Scientist: How does a nanobody grip a surface where charged side chains and exposed loop backbone lie beside aromatic rings and methionine? Any polar group it buries needs a partner to replace water. The target is ribosome-binding factor A from an Acidobacteriota bacterium.

Target sequence: MQPSRRPQRIALQIQHEVSVMISRDMKDRRVGFVTVTGVQMSPDLRHARIFVSLMGSEEEKKESMDTLTHAAGWIRRELGQRIRMKFVPEIAFLTDTSQDYGRHIDELIDKIHGNTDE

Starting nanobody: QVKLEESGGGSVQTGGSLRLTCAASGRTSSIDQIGWFRQAPGKEREFVSGIRVFTGSTGYADSVKGRFTISRDNAKNTVDLQMNSLKPEDTAIYYCAAVVEEEEPGDFTIQYYWGQGTQVTVSS

This is the structural model for those sequences.
């Protein structure tokens, strides 16, 4: 019986490793202000959708996404080495529009400023 | 846990300059990105500028590009926002924000930490 948490656990590992690659290992300065906000794994573990939040000017956002997409082969290769997967999933970078950084930040600020009873 | 404290806000005339500082304390080695947001009365909070800690890459909102400069002092764990050629439209509360990856065995979360804000007022 396959554990129901296996794709979620692998998704978290991918999120961590990709976040580290982007923040610490990827030296390309065209990658601007980027946050990995989530990873969705297919149930068969063959595909990973990597959601990112991009900040900056529209030109900077586009350049960040283009650079990540062009680096996908390198990222996939590094991912296989770091997680030691038998089959490295196909990866795709997607903009996280449902977690627009502005809206998410407004929700957190409301919480901090006591819109709840603290 | 990460704590952020802003300083340097105040009142200036149009065309003036201000320098904001954000001091980070606590588990600062886990900060991946740090930057500034602002909120004017009646408007949604908006991104102003940010820096990726490990690469030094910076980003700027279109409305401030060319006038504002973000910089970081690794030794002091501070991030500064130099604001030049200020306009009345820059009037807002400015918030420092940090994005932190918190790693636990078998768990991983991204946390957002915020300062309390500092007022910047630009008069005609």
């Amino acid at each position: 019986m396959q554990p129901s948490r296996r794709p979620q656990r692998i998704a978290l590992q991918i999120q961590h490793e990709v976040s580290v690659m982007i923040s610490r290992d990827m030296k390309d300065r065209r990658v601007g202000f980027v946050t990995v906000t989530g990873v969705q794994m297919s149930p068969d573990l063959r595909h990973a959708r990597i959601f990112v939040s991009l900040m900056g000017s529209e030109e900077e956002k586009k350049e960040s996404m283009d650079t990540l997409t062009h680096a996908a082969g390198w990222i996939r290769r590094e991912l296989g080495q770091r997680i030691r997967m038998k089959f490295v999933p196909e990866i795709a970078f997607l903009t996280d529009t449902s977690q627009d950084y502005g809206r998410h930040i407004d929700e957190l600020i409301d919480k901090i400023h006591g819109n709840t009873d603290e | 846990q990460v704590k952020l404290e802003e300083s340097g806000g105040g009142s200036v005339q149009t065309g003036g300059s201000l320098r904001l500082t954000c001091a980070a304390s606590g588990r600062t080695s886990s900060i991946d990105q740090i930057g500034w947001f602002r909120q004017a009365p009646g408007k949604e909070r908006e991104f102003v500028s940010g820096i990726r800690v490990f690469t030094g890459s910076t980003g700027y909102a279109d409305s401030v590009k060319g006038r504002f400069t973000i910089s970081r002092d690794n030794a002091k764990n501070t991030v500064d926002l130099q604001m030049n050629s200020l306009k009345p439209e820059d009037t807002a509360i400015y918030y420092c924000a940090a994005v932190v990856e918190e790693e636990e065995p078998g768990d991983f979360t991204i946390q957002y930490y915020w300062g309390q804000g500092t007022q910047v007022t630009v008069s005609s």

Colleague: Every structure and binding effect here is computed, not measured. Numbering runs sequentially along each chain, without an antibody scheme. Each variant is built on and compared with the incumbent, the best design so far.

Scientist: With leucine in place of Asp32 and asparagine in place of Gln33, both in CDR1, does the nanobody bind more poorly?

Colleague: No, predicted binding is comparable, so the starting design stays. Leu32 rests against target Ser23, which aspartate only grazes. The shorter Asn33 still contacts target Phe33 and hydrogen-bonds to the Val34 backbone, but loses the bond to Thr35. Gains and losses may cancel.

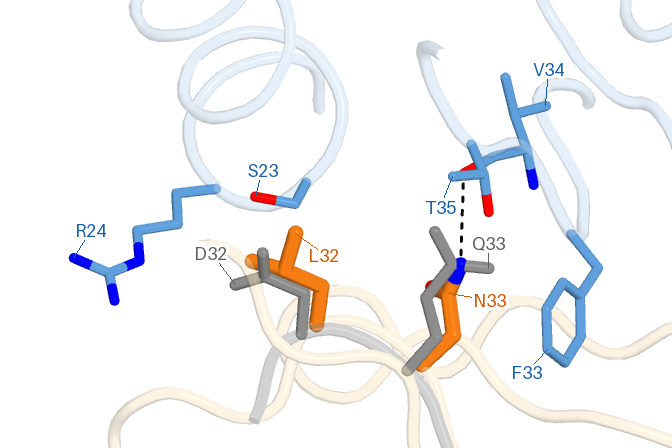
Leucine in place of Asp32 and asparagine in place of Gln33, with old side chains gray, new ones orange, and target residues including Ser23, Phe33 and Thr35 blue. Each close-up shows one of several predicted models, with close polar atoms joined by dashes; the text counts only contacts that most of the models share.

Scientist: Would tyrosine in place of Gln33 leave it binding any differently?

Colleague: Yes, more weakly, by prediction. Glutamine's amide hydrogen-bonds to target Thr35 and the Val34 backbone. A bulky ring probably cannot reproduce that geometry, though the variant has no reliable modelled position to confirm it.

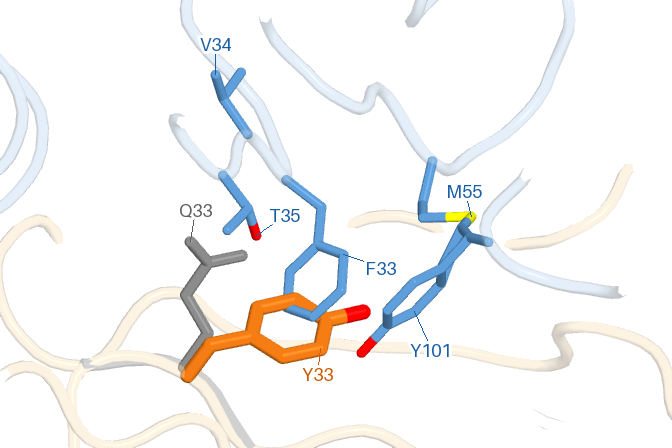
Tyrosine in place of Gln33, overlaid on the earlier design's pose, with target Phe33, Val34 and Thr35.

Scientist: How do glutamate in place of Ser57 in CDR2 and arginine in place of Tyr112 in CDR3 change affinity?

Colleague: They are predicted to lower it. In the incumbent, Ser57 skims the target loop around Arg29, while Tyr112 lies against target Tyr101, His104 and Leu108. Charge may suit that largely nonpolar patch poorly, but the new contacts are uncertain and either mutation could be responsible.

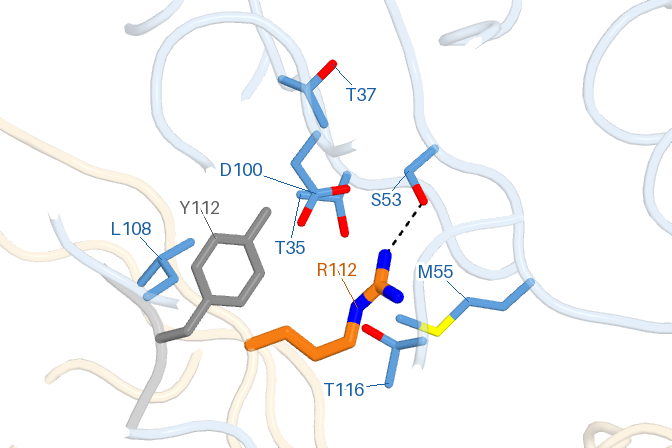
Arginine in place of Tyr112, with target Thr35, Met55, Asp100 and Leu108.

Scientist: Leucine in place of Gln33, with arginine in place of Gly56 in CDR2: keep or toss?

Colleague: Toss; predicted binding worsens. Leucine cannot make glutamine's hydrogen bonds, and arginine adds bulk and positive charge near target Arg29. Both are plausible costs, though no dependable complex emerges.

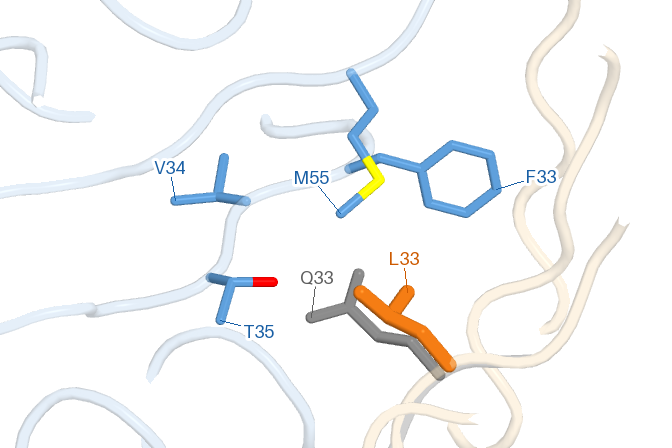
Leucine in place of Gln33, with target Phe33, Val34 and Thr35.

Scientist: How would you describe the impact of valine in place of Ile51 and leucine in place of Arg52, in CDR2?

Colleague: Negative, the predictions say. Ile51 only brushes target Phe33, but Arg52 lies along the target loop, hydrogen-bonding to the backbone of Ile22 and Gly32. Leucine's side chain has no donors, making it the likelier cause, although the mutations are unseparated and the variant's placement is uncertain.

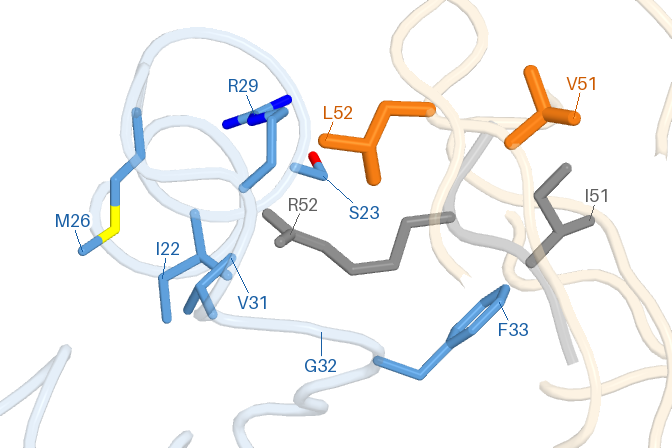
Valine in place of Ile51 and leucine in place of Arg52, with target Ile22, Gly32 and Phe33.

Scientist: Are glutamate in place of Gln111 and tryptophan in place of Tyr112, in CDR3, good or bad news?

Colleague: Good news: predicted binding improves greatly, and both enter the incumbent. Neither residue at binder position 111 contacts the target steadily. Trp112 keeps tyrosine's contact with target Tyr101 and trades His104 and Leu108 for Met55. Its broader ring plausibly covers that hydrophobic patch better, though Glu111 could contribute indirectly.

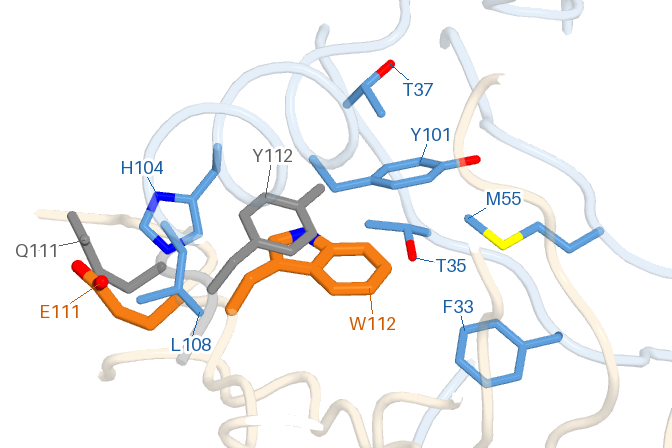
Glutamate in place of Gln111 and tryptophan in place of Tyr112, with target Met55, Tyr101, His104 and Leu108.

Scientist: With leucine in place of Phe54 and lysine in place of Thr55, in CDR2, does it bind more poorly than the incumbent?

Colleague: Yes, far more poorly, as modelled. Phe54 leans on target Ser23 and Arg24; Thr55 touches target Lys27 and bonds through its backbone to Arg29. Losing the ring and adding positive charge beside these basic residues could both hurt, but the variant cannot be placed reliably.

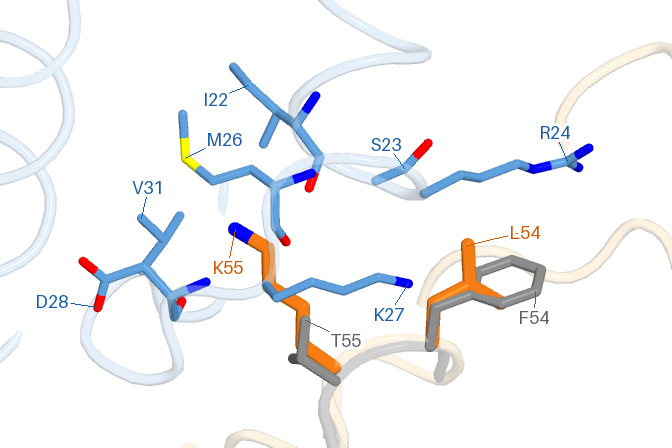
Leucine in place of Phe54 and lysine in place of Thr55, overlaid on the earlier pose, with target Ser23, Arg24 and Lys27.

Scientist: Would glutamate in place of Gly56 and phenylalanine in place of Trp112 make any difference?

Colleague: Yes, computed binding is much weaker. Glu56, like glycine, hardly reaches target Arg29. Phe112 touches target Leu108 instead of Met55 and Tyr101. That supports a need for the larger ring, although replacing glycine may also strain CDR2.

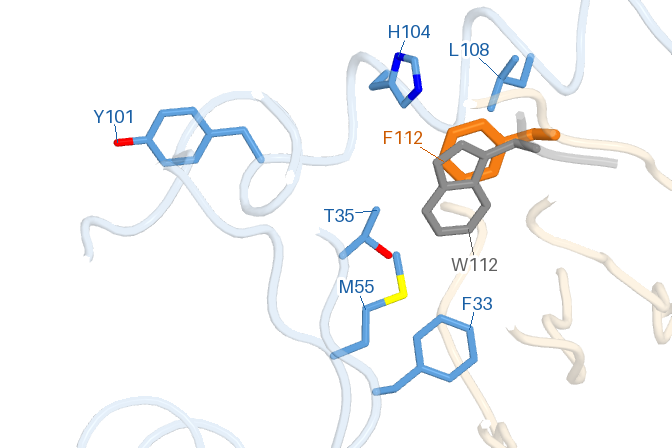
Phenylalanine in place of Trp112, with target Met55, Tyr101 and Leu108.

Scientist: What happens to affinity with isoleucine in place of Gln33 and leucine in place of CDR3's Phe108?

Colleague: It is predicted to fall sharply. Isoleucine lacks the amide that bonds to target Val34, and leucine lacks the flat face that Phe108 sets against target Gln15, His16 and Ser19. Either loss could matter; the new contacts are unresolved.

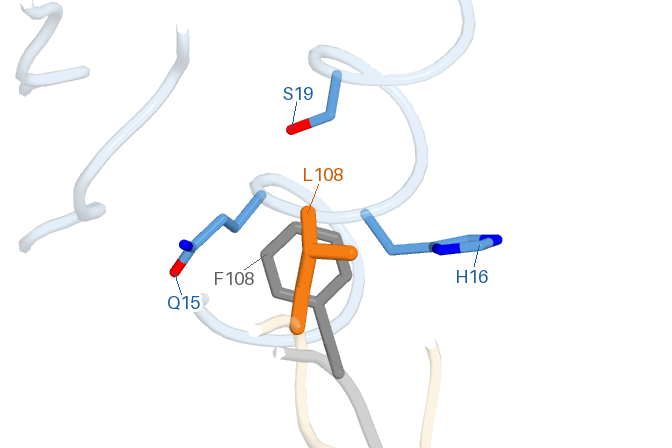
Leucine in place of Phe108, with target Gln15, His16 and Ser19.

Scientist: Leucine in place of Phe54 on its own: keep or toss?

Colleague: Toss; expected binding is far worse. This mutation alone is enough to leave no trustworthy bound arrangement. Since leucine is also hydrophobic, I infer that the surface at target Ser23 and Arg24 prefers a broad aromatic ring.

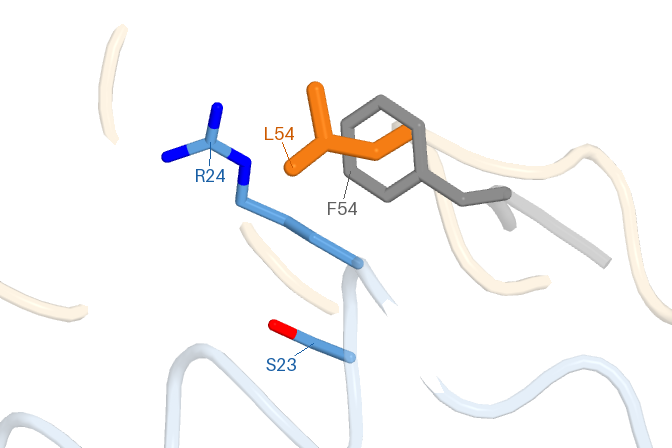
Leucine in place of Phe54, with target Ser23 and Arg24.

Scientist: What is the impact of asparagine in place of Arg52 and lysine in place of Phe54?

Colleague: Strongly negative for predicted binding. Asparagine is probably too short to reach target Ile22's backbone as arginine does, and lysine replaces the ring with a positive charge near target Arg24. Without a credible complex, both explanations remain inferences.

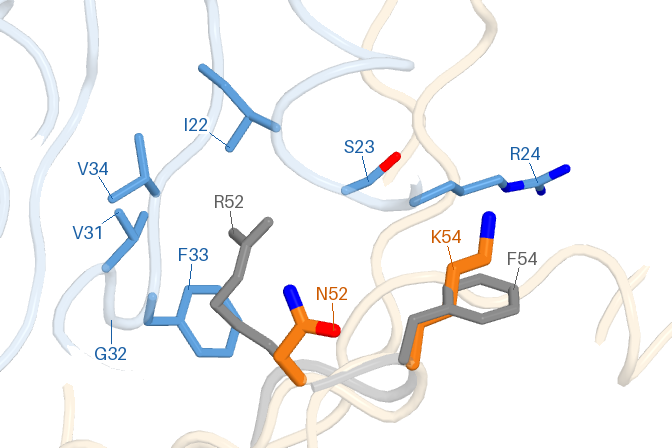
Asparagine in place of Arg52 and lysine in place of Phe54, overlaid on the earlier pose, with target Ile22, Arg24 and Val31.

Scientist: Is leucine in place of Asp32, by itself, good or bad news?

Colleague: Good news: modelled binding improves, and Leu32 joins the incumbent. It keeps contact with target Ser23 while giving up aspartate's salt bridge to Arg24. New hydrogen bonds link binder Gln33, Arg52 and Glu101 to target Ser23, the Met26 backbone and His16, respectively, perhaps outweighing that loss. In the earlier pairing, Asn33 or the different CDR3 may mask the benefit.

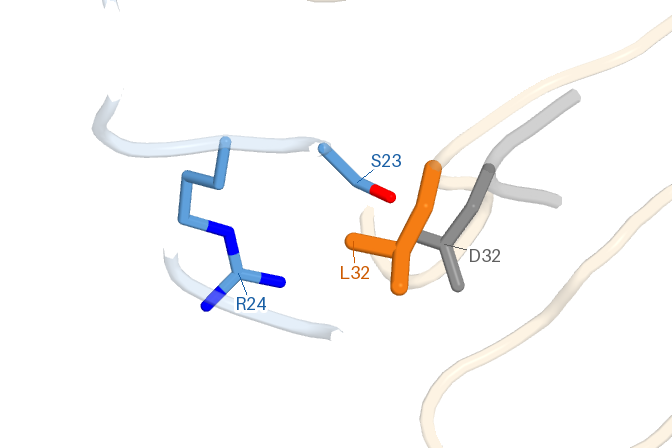
Leucine in place of Asp32, with target Ser23 and Arg24.

Scientist: With serine in place of Gly59, in CDR2, does it bind more poorly?

Colleague: No, it is predicted to bind far more strongly, and becomes the incumbent. Glycine merely grazes target Glu60, whereas serine hydrogen-bonds to target Phe33's backbone. Binder Val99 also gains contact with that phenylalanine, and binder Arg52 bonds to target Ser23's backbone. A small hydroxyl seems to satisfy an exposed polar group without crowding it.

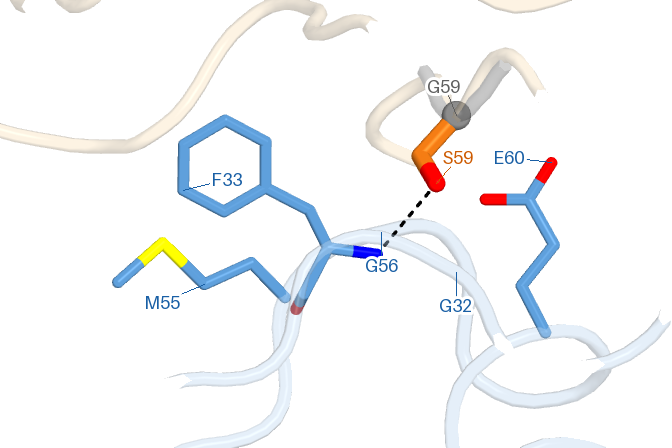
Serine in place of Gly59, with target Gly32, Phe33 and Glu60.

Scientist: Would arginine in place of the binder's Ser57 change binding?

Colleague: Essentially no, by prediction, so serine stays. Arginine keeps the hydrogen bond to target Arg29's backbone and adds a salt bridge to Glu63, but loses serine's packing against Arg29 and its bond to Val31's backbone. The trade appears even.

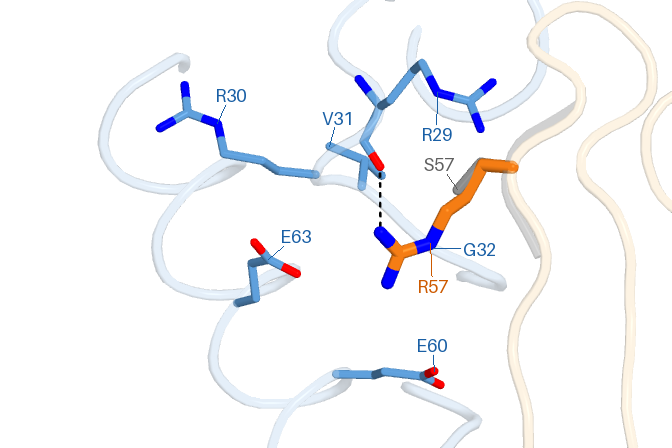
Arginine in place of Ser57, with target Arg29, Val31 and Glu63.

Scientist: How do glutamate in place of CDR1's Gly35 and alanine in place of Gly56 change affinity?

Colleague: They lower predicted affinity greatly. These glycines lightly touch target Phe33 and Arg29, respectively. Glutamate might bury a charge beside the ring, and alanine might distort CDR2, but no convincing complex emerges to distinguish these possibilities.

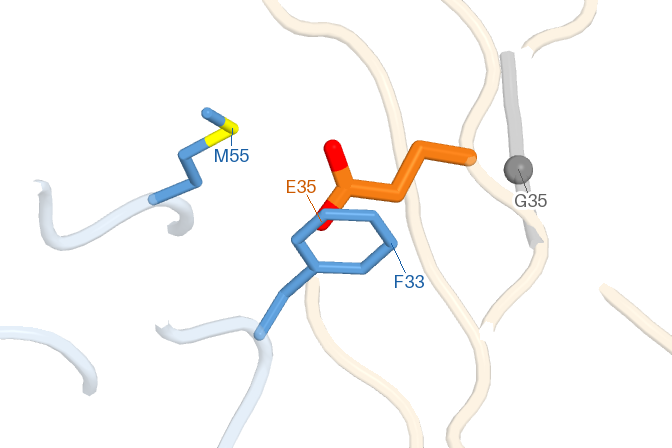
Glutamate in place of Gly35, overlaid on the earlier pose, with target Phe33 and Met55.

Scientist: Which design is best overall?

Colleague: The one carrying Leu32, Ser59, Glu111 and Trp112. It is predicted to bind far better than the start, with a confidently modelled interface.

Final sequence: QVKLEESGGGSVQTGGSLRLTCAASGRTSSILQIGWFRQAPGKEREFVSGIRVFTGSTSYADSVKGRFTISRDNAKNTVDLQMNSLKPEDTAIYYCAAVVEEEEPGDFTIEWYWGQGTQVTVSS

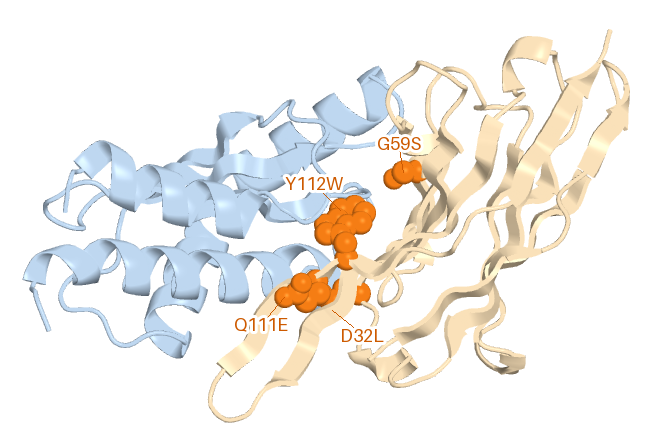
The whole final complex, with the target pale blue, the binder pale orange and side chains that differ from the start as orange spheres.

Scientist: So what does this target want from a binder?

Colleague: The predictions favor hydrogen-bond partners for the target backbone from Ile22 to Val34. On the binder, that means a long arginine at 52, an amide at 33 and a small hydroxyl at 59, while 57 accepts serine or arginine. They also favor binder Phe54 against target Arg24, Leu32 against target Ser23, and Trp112 across target Phe33, Met55 and Tyr101, though tryptophan's gain is seen only alongside Glu111.

They argue against tyrosine at binder position 33 and leucine at 54. With less certainty, because the mutations come in pairs, they disfavor aliphatic residues at 33, shortening Arg52, shrinking Phe108 or Trp112, and replacing the binder's Gly35 or Gly56. An extra salt bridge is no guarantee of better predicted binding; matching the backbone and fitting the aromatic contacts appear to matter more.